Side-chain requirements of a minibinder against a DUF1273 domain-containing protein

A surface made largely of loops, mixing aromatic rings, basic side chains and exposed backbone, poses a chemical problem: a binder must cover its nonpolar parts while compensating the polar groups for the water they lose. The site examined here, on a DUF1273 domain-containing protein from Eubacteriales, was such a surface.

Target sequence: MEKIKTCCVTGHRDLSEEQKAKIDELLRREILMAIEDGYTHFISGFAAGADLLFAEIVNELKANYPITLEAAIPYPGRMKTPDKTFQRLIRCCDVVKIHADAYFKGCYMRRNCYMVDQSQRVIAVYDGRSTGGTAATVRYAKGKEVRVVWRM

Starting minibinder, 92 residues: MTALERALEAIREGRPFNWSRLVNRLSKAEIPIDSELMDYMDDAGLLKWVLFMLETEYKDKFTKIFVKVHAETEENEGGEEGEEEDEDDDDN

In silico complex, binder last:
């Protein structure tokens, strides 16, 4: 009851503009439900697609709720992306943690495991496929509360 | 046969290549790459990605880096492995 309740996101990166609009509504609803359930810390991996949508919504909601945003970054090279949304939102984070000194094979899964390990709830933007980083993260989250946002 | 052709042939033959070093150097050179996608690829997929990069505007800069990483990888085949910690932590 007195622990900081933490929620993270996992999800697909390759979202169309139409998909982003629909998923934005669903993610916003799930984040608001988490806030109502006492969640105050939110972690994004800052990947394209679901991760940045989640970060944007959390950042917007900081205006009305006492919540915090954390970026979990696999290695320093990600900080140099030319993605303007990334660069804007990374400056809005309360915590930025970089999980390796340089790229190595598996550093993305190390970062994902950290996010799940810190969290009691995982919001997954996920279509049920058995392969890829989102599928692997959902499998790792066995025993956590996983709330799936389908691409419908 | 060019250094590029030797590097490609070595990879096709299944000889080791230091993909982590390549990714780190491309990142430092600010060449756009999808390191997450590459993290899930096998060697065949990575070779296909190399061939794709040779058709981009980054061809010349990419080739220079790629060939150098290949040459360094071959220098390490006979050594004790793991002395790469002396180079800016590229393989960390």
């Amino acid at each position: 009851m007195e622990k900081i309740k933490t929620c993270c996101v996992t999800g697909h990166r390759d979202l169309s503009e139409e998909q982003k609009a629909k998923i934005d509504e669903l993610l916003r609803r799930e984040i608001l439900m988490a806030i109502e359930d006492g969640y105050t810390h939110f972690i994004s991996g800052f990947a394209a697609g679901a991760d940045l949508l989640f970060a944007e919504i959390v950042n917007e909601l900081k205006a009305n709720y006492p919540i915090t945003l954390e970026a979990a970054i696999p290695y320093p090279g990600r900080m140099k992306t030319p993605d303007k949304t990334f660069q804007r939102l990374i400056r809005c984070c309360d915590v930025v943690k970089i999980h390796a000194d340089a790229y190595f094979k598996g550093c993305y899964m190390r970062r994902n495991c950290y996010m799940v390990d810190q969290s009691q709830r995982v919001i997954a933007v996920y279509d049920g496929r058995s392969t890829g980083g989102t599928a692997a993260t959902v499998r790792y989250a066995k025993g956590k509360e996983v709330r799936v946002v389908w691409r419908m | 046969m060019t250094a590029l052709e030797r590097a490609l042939e070595a990879i096709r033959e299944g000889r080791p290549f230091n993909w982590s070093r390549l990714v780190n150097r491309l990142s430092k050179a600010e060449i756009p790459i999808d390191s997450e996608l590459m993290d899930y690829m096998d060697d065949a997929g990575l070779l296909k990605w190399v061939l794709f990069m040779l058709e981009t505007e980054y061809k010349d800069k990419f080739t220079k880096i790629f060939v150098k990483v290949h040459a360094e990888t071959e220098e390490n085949e006979g050594g004790e492995e793991g002395e790469e910690e002396d180079e800016d932590d590229d393989d960390n």

All structures and outcomes were computed rather than measured, each effect coming from a comparison of predicted interfaces. Every design was made from the best one so far, termed the reference, and its mutations were carried forward only if it improved on that reference.

(1) Asn24Trp+Asp39Ala changed binder helices 2 and 3. Asn24 had hydrogen-bonded to the backbone of target Tyr103, while Asp39 had engaged target Tyr103, Lys105, Gly106 and Tyr108. Predicted binding after these mutations was worse than that of the reference. No reliable pose emerged. Lost hydrogen bonds were a plausible cause, although the two effects could not be separated.

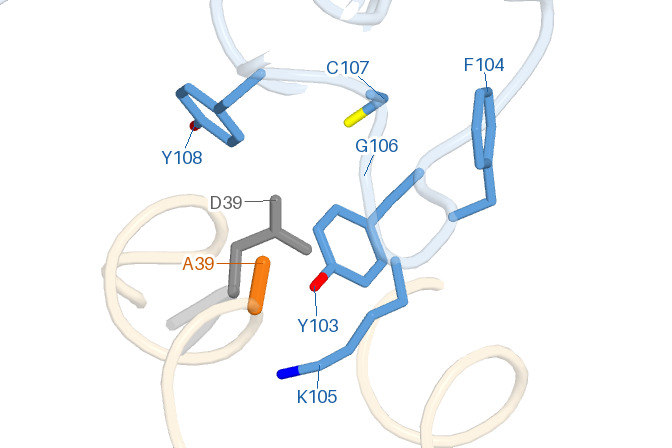
Asp39Ala overlaid on the reference pose near target Tyr103, Lys105 and Tyr108, with the old side chain gray, the new one orange and target residues blue. Dashes in these pictures mark polar contacts in a single prediction; the description keeps to bonds found in a majority of the models.

(2) Asp89Arg reversed a charge in the binder's acidic tail, at a residue without steady target contact. Swapped into the reference, it did not appreciably alter predicted binding. The arginine found no lasting partner either, probably because it lay too far from the site.

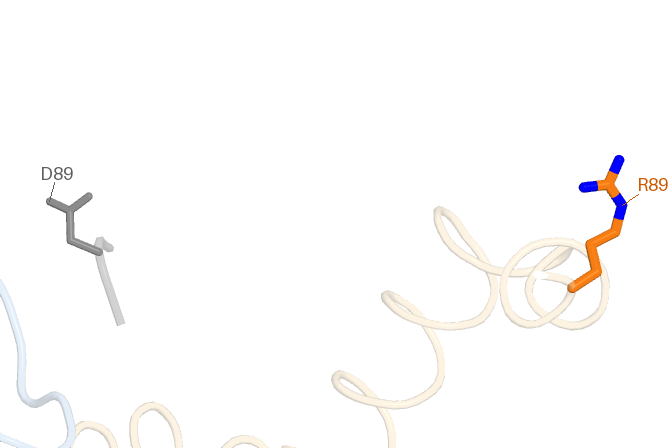
Asp89Arg, with no target residue close enough to be drawn.

(3) Glu36Gln neutralized a helix 3 residue that had formed a salt bridge with target Arg13 and rested against target Tyr108. Relative to the reference, computed affinity was lowered, and the binder could not be placed with confidence. Since glutamine is close to glutamate in size, the missing charge was the likely cause.

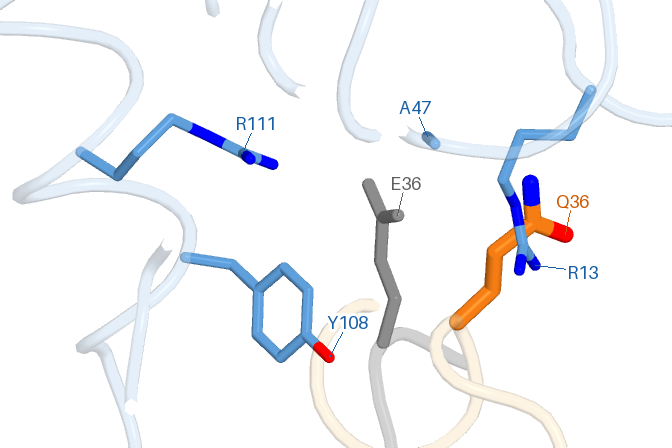
Glu36Gln overlaid on the reference pose beside target Arg13 and Tyr108.

(4) Val23Leu+Asp34Lys enlarged a helix 2 residue touching target Tyr103 and reversed a loop charge paired with target Arg13. In the prediction, the pair made for a worse binder. Its placement was uncertain. Repulsion between lysine and arginine, crowding by leucine, or both may have contributed.

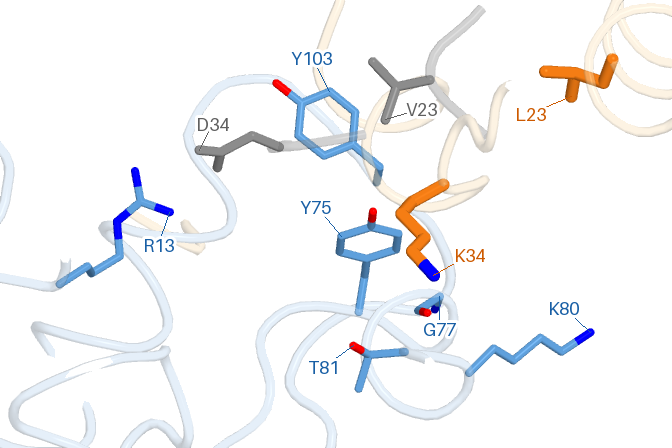
Val23Leu+Asp34Lys overlaid on the reference pose, with target Arg13, Tyr75 and Tyr103.

(5) Tyr40Phe removed the hydroxyl from a helix 3 ring that had touched target Gly133. Modelled binding was far better than that of the reference, and the mutation was carried forward. Phe40 lay against target Tyr108, Met109, Gly132 and Gly133. Without a hydroxyl that is costly to bury, the ring presumably settled more fully into this patch.

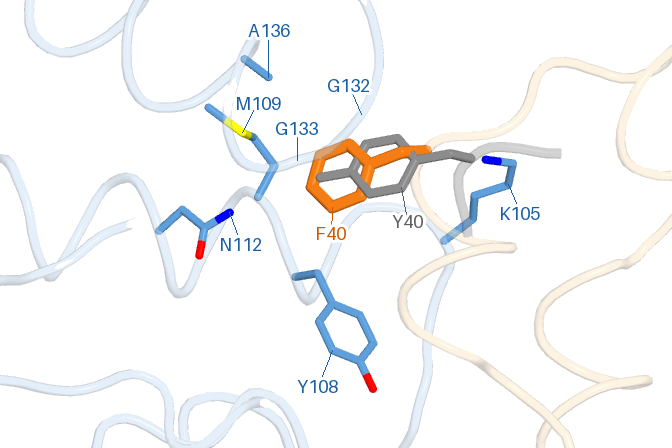
Tyr40Phe among target Tyr108, Met109, Gly132 and Gly133.

(6) Ser35Trp+Glu85Tyr altered helix 3 and the tail. Ser35 had hydrogen-bonded to target Tyr75 and Tyr108 and touched Tyr103, whereas Glu85 had no steady partner. Introduced into the reference, the pair greatly impaired predicted binding. No dependable pose remained, most likely because tryptophan was too large to fit among the tyrosines.

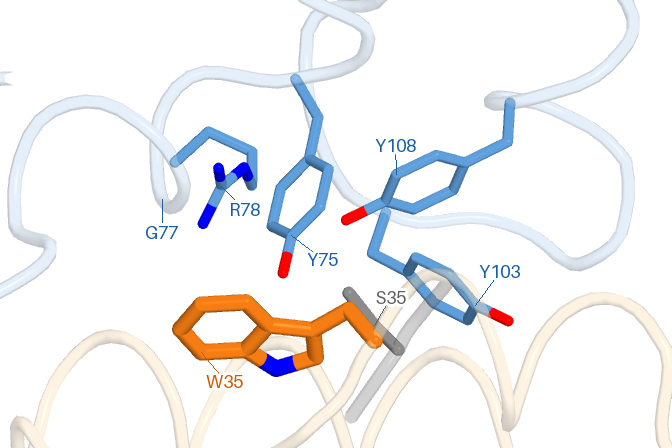
Ser35Trp beside target Tyr75, Tyr103 and Tyr108.

(7) In Ser20Asp+Lys64Asp, the helix 2 serine had touched target Phe104 and hydrogen-bonded to the backbone of target Lys105, while the helix 5 lysine had no steady contact. Expected affinity was neither clearly raised nor lowered. Asp20 kept the serine's contacts and also reached target Tyr103, and Asp64 remained unengaged. Another short polar residue thus seemed acceptable at position 20, though the reference kept its serine.

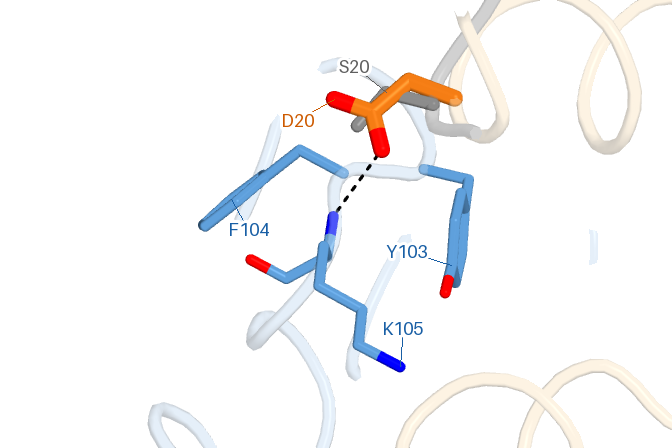
Ser20Asp beside target Tyr103, Phe104 and Lys105.

(8) Glu36Met placed a nonpolar side chain where the binder's glutamate had met target Arg13 and Tyr108. It was predicted to make a far worse binder, with no well-defined pose. As with glutamine, similar length apparently could not substitute for the salt bridge.

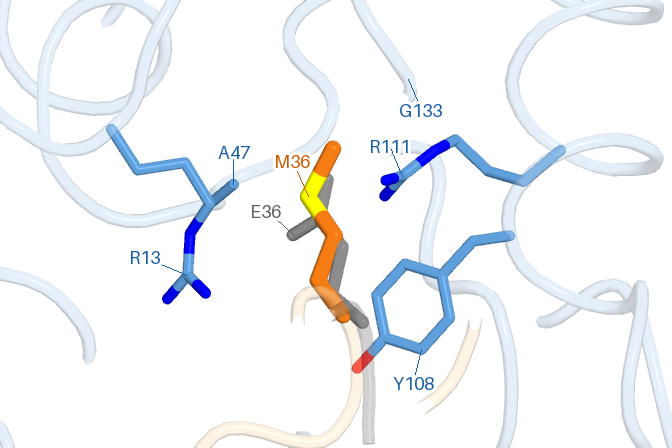
Glu36Met near target Arg13, Tyr108 and Arg111.

(9) Phe40Met+Leu46Pro replaced the binder's ring on the patch around target Met109, along with a helix 4 leucine that had only grazed target Lys105. Computed binding was far worse than that of the reference. The complex was not reliably modelled. Methionine lacks a flat aromatic face and proline tends to break helices, so either could have been responsible.

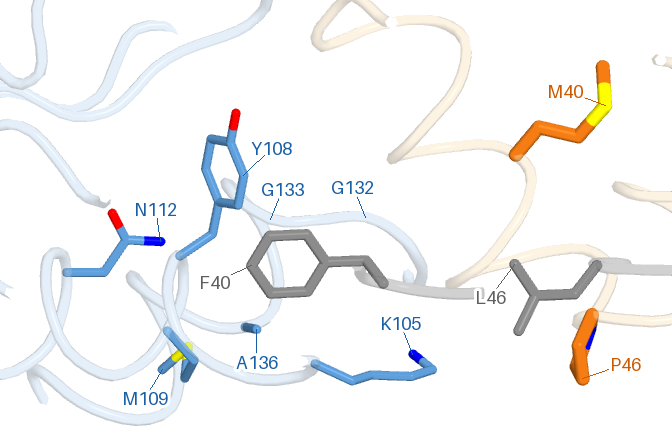
Phe40Met+Leu46Pro overlaid on the reference pose, with target Lys105, Tyr108, Met109 and Gly133.

(10) Glu36Asn+Glu83Ile changed the helix 3 partner of target Arg13 and a tail residue without steady contact. Placed in the reference, the mutations severely impaired modelled binding and left the pose uncertain. Asparagine is shorter and uncharged, so loss of the salt bridge was again the simplest reading.

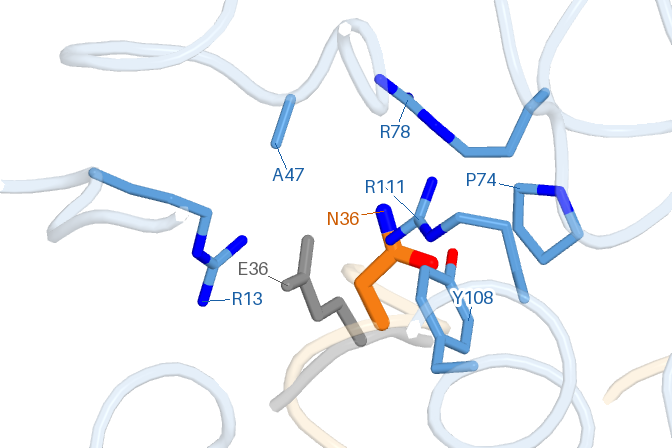
Glu36Asn overlaid on the reference pose near target Arg13, Arg78 and Tyr108.

(11) Phe40Ile exchanged the binder's ring, which had covered target Tyr108, Met109, Gly132 and Gly133, for a branched aliphatic group. Relative to the reference, predicted affinity was sharply lowered. Ile40 merely brushed target Lys105, and binder Ser20 and Met38 lost their hydrogen bonds to that residue. Binder Asp39 no longer rested against target Gly106, while binder Glu30 met target Lys80. Hydrophobicity without the ring's reach and shape seemed insufficient to hold the binder in position.

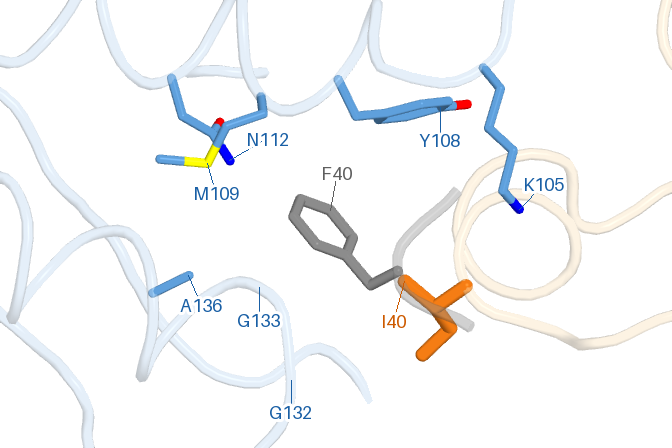
Phe40Ile with target Lys105, Tyr108, Met109 and Gly133.

(12) Ser35Thr added a methyl group to the helix 3 residue lodged among target Tyr75, Tyr103 and Tyr108. It made for a better binder in the prediction and became part of the reference. Thr35 kept the same contacts, including the hydrogen bonds to Tyr75 and Tyr108, so these did not explain the gain. A snugger fit was one possibility.

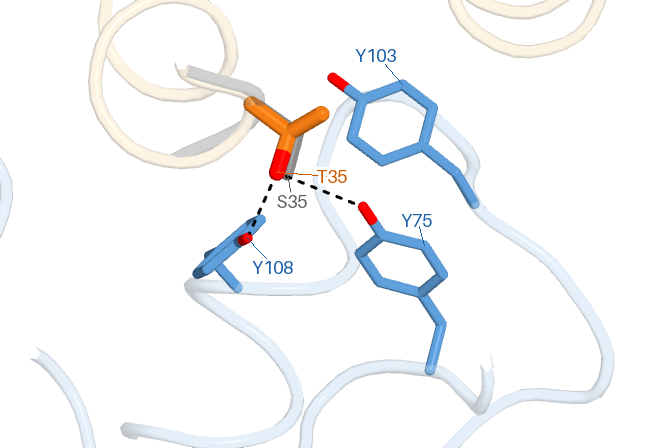
Ser35Thr among target Tyr75, Tyr103 and Tyr108.

(13) Ser20Glu put a longer, acidic side chain where the binder's serine had met target Phe104 and the Lys105 backbone. Expected binding was far worse than that of the reference. Glu20 made the same contacts as Asp20 had, but binder Asp39 lost a hydrogen bond to the backbone of target Cys107, and binder Leu46 parted from Lys105. Because aspartate had been tolerated, length was a likelier cause than charge.

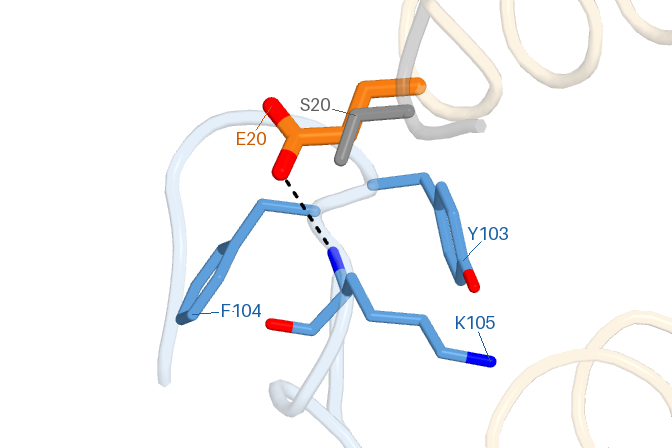
Ser20Glu beside target Tyr103, Phe104 and Lys105.

(14) Asp39Val replaced a helix 3 residue that had hydrogen-bonded to target Tyr103, Lys105 and the backbone of Gly106, Cys107 and Tyr108. Swapped into the reference, it greatly impaired computed binding, and no trustworthy pose resulted. A carboxylate suits the free amide groups where a target helix begins, and valine probably left them unsatisfied.

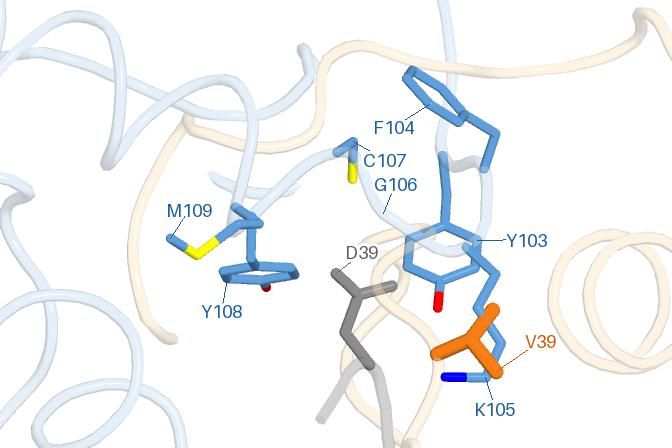
Asp39Val overlaid on the reference pose near target Tyr103, Gly106, Cys107 and Tyr108.

(15) Asp39Ala, now made alone, cut the same backbone-binding side chain down to a methyl group. Modelled affinity fell far below that of the reference, again without a settled pose. That a small, helix-favoring residue also fared poorly pointed to the missing carboxylate more than to crowding by valine.

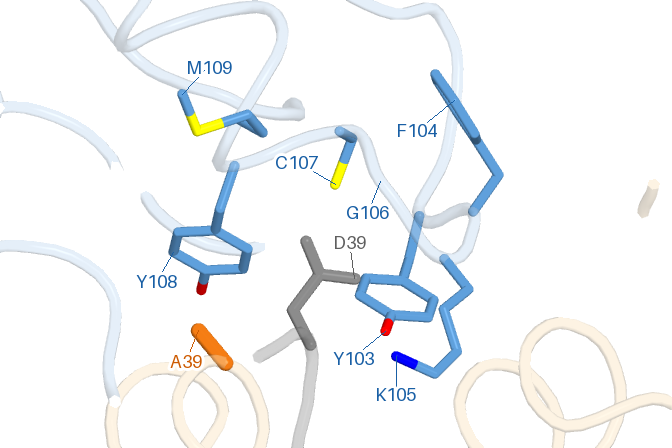
Asp39Ala overlaid on the reference pose near target Tyr103, Gly106, Cys107 and Tyr108.

(16) Ser27Leu+Phe52Asn changed residues in helices 2 and 4. Neither had a steady contact in the reference, although Ser27 had hydrogen-bonded to target Tyr75 in the starting design. The pair was predicted to make a better binder, and both mutations were retained. Leu27 leaned against Tyr75, Asn52 stayed unengaged, and binder Met38 lost its backbone hydrogen bond to target Lys105. The new nonpolar contact plausibly supplied the gain, but neither mutation was tested alone.

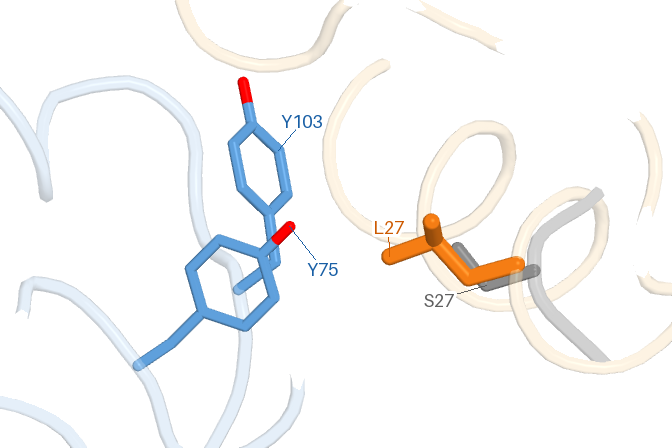
Ser27Leu beside target Tyr75 and Tyr103.

(17) Ser20Arg+Glu84Thr replaced the binder's serine at target Phe104 and Lys105, together with a tail residue lacking steady contact. Predicted binding was far worse than that of the reference. Arg20 still touched Phe104 but lost the hydrogen bond to the Lys105 backbone, and Thr84 found no partner. Binder Met38 regained its bond to Lys105, whereas binder Leu46 lost contact. As with glutamate, a long side chain at position 20 appeared to disturb the fit.

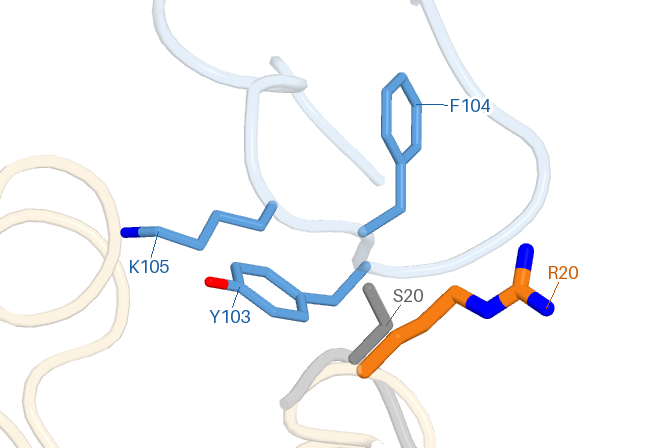
Ser20Arg beside target Tyr103, Phe104 and Lys105.

The best design overall was design 16, carrying Ser27Leu+Ser35Thr+Tyr40Phe+Phe52Asn. Its interface was confidently modelled, and its predicted binding was far better than that of the starting design.

Final sequence: MTALERALEAIREGRPFNWSRLVNRLLKAEIPIDTELMDFMDDAGLLKWVLNMLETEYKDKFTKIFVKVHAETEENEGGEEGEEEDEDDDDN

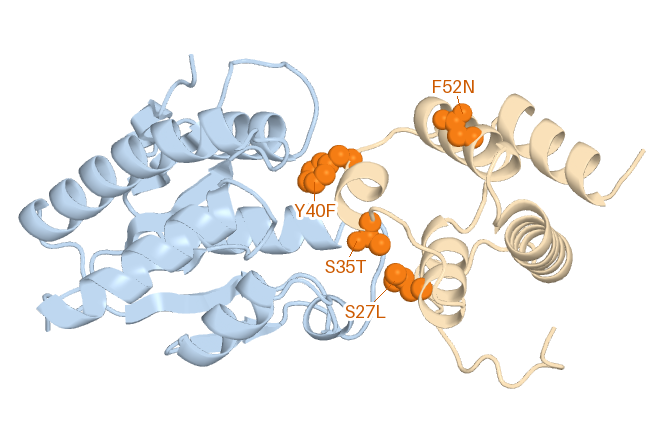
The final complex, with the target pale blue, the binder pale orange and the side chains that differ from the start as orange spheres.

The predictions favored an interface centered on binder helix 3. Position 35 did best with threonine, a small hydroxyl-bearing residue among the target's tyrosines. Position 36 called for glutamate opposite target Arg13, position 39 for aspartate against the target backbone from Gly106 to Tyr108, and position 40 for phenylalanine on the patch around target Met109 and Gly133. In helix 2, they favored a short polar residue at position 20 and, less certainly, leucine at position 27. Binder Trp19, Val23, Asn24, Asp34, Met41 and Leu46 supplied further contacts whose individual worth was not isolated.

The predictions disfavored neutral replacements at binder positions 36 and 39, a hydroxylated ring or a nonaromatic residue at position 40, and long side chains at position 20. On the evidence of paired mutations only, they also argued against great bulk at position 35, a positive charge at position 34 and proline at position 46.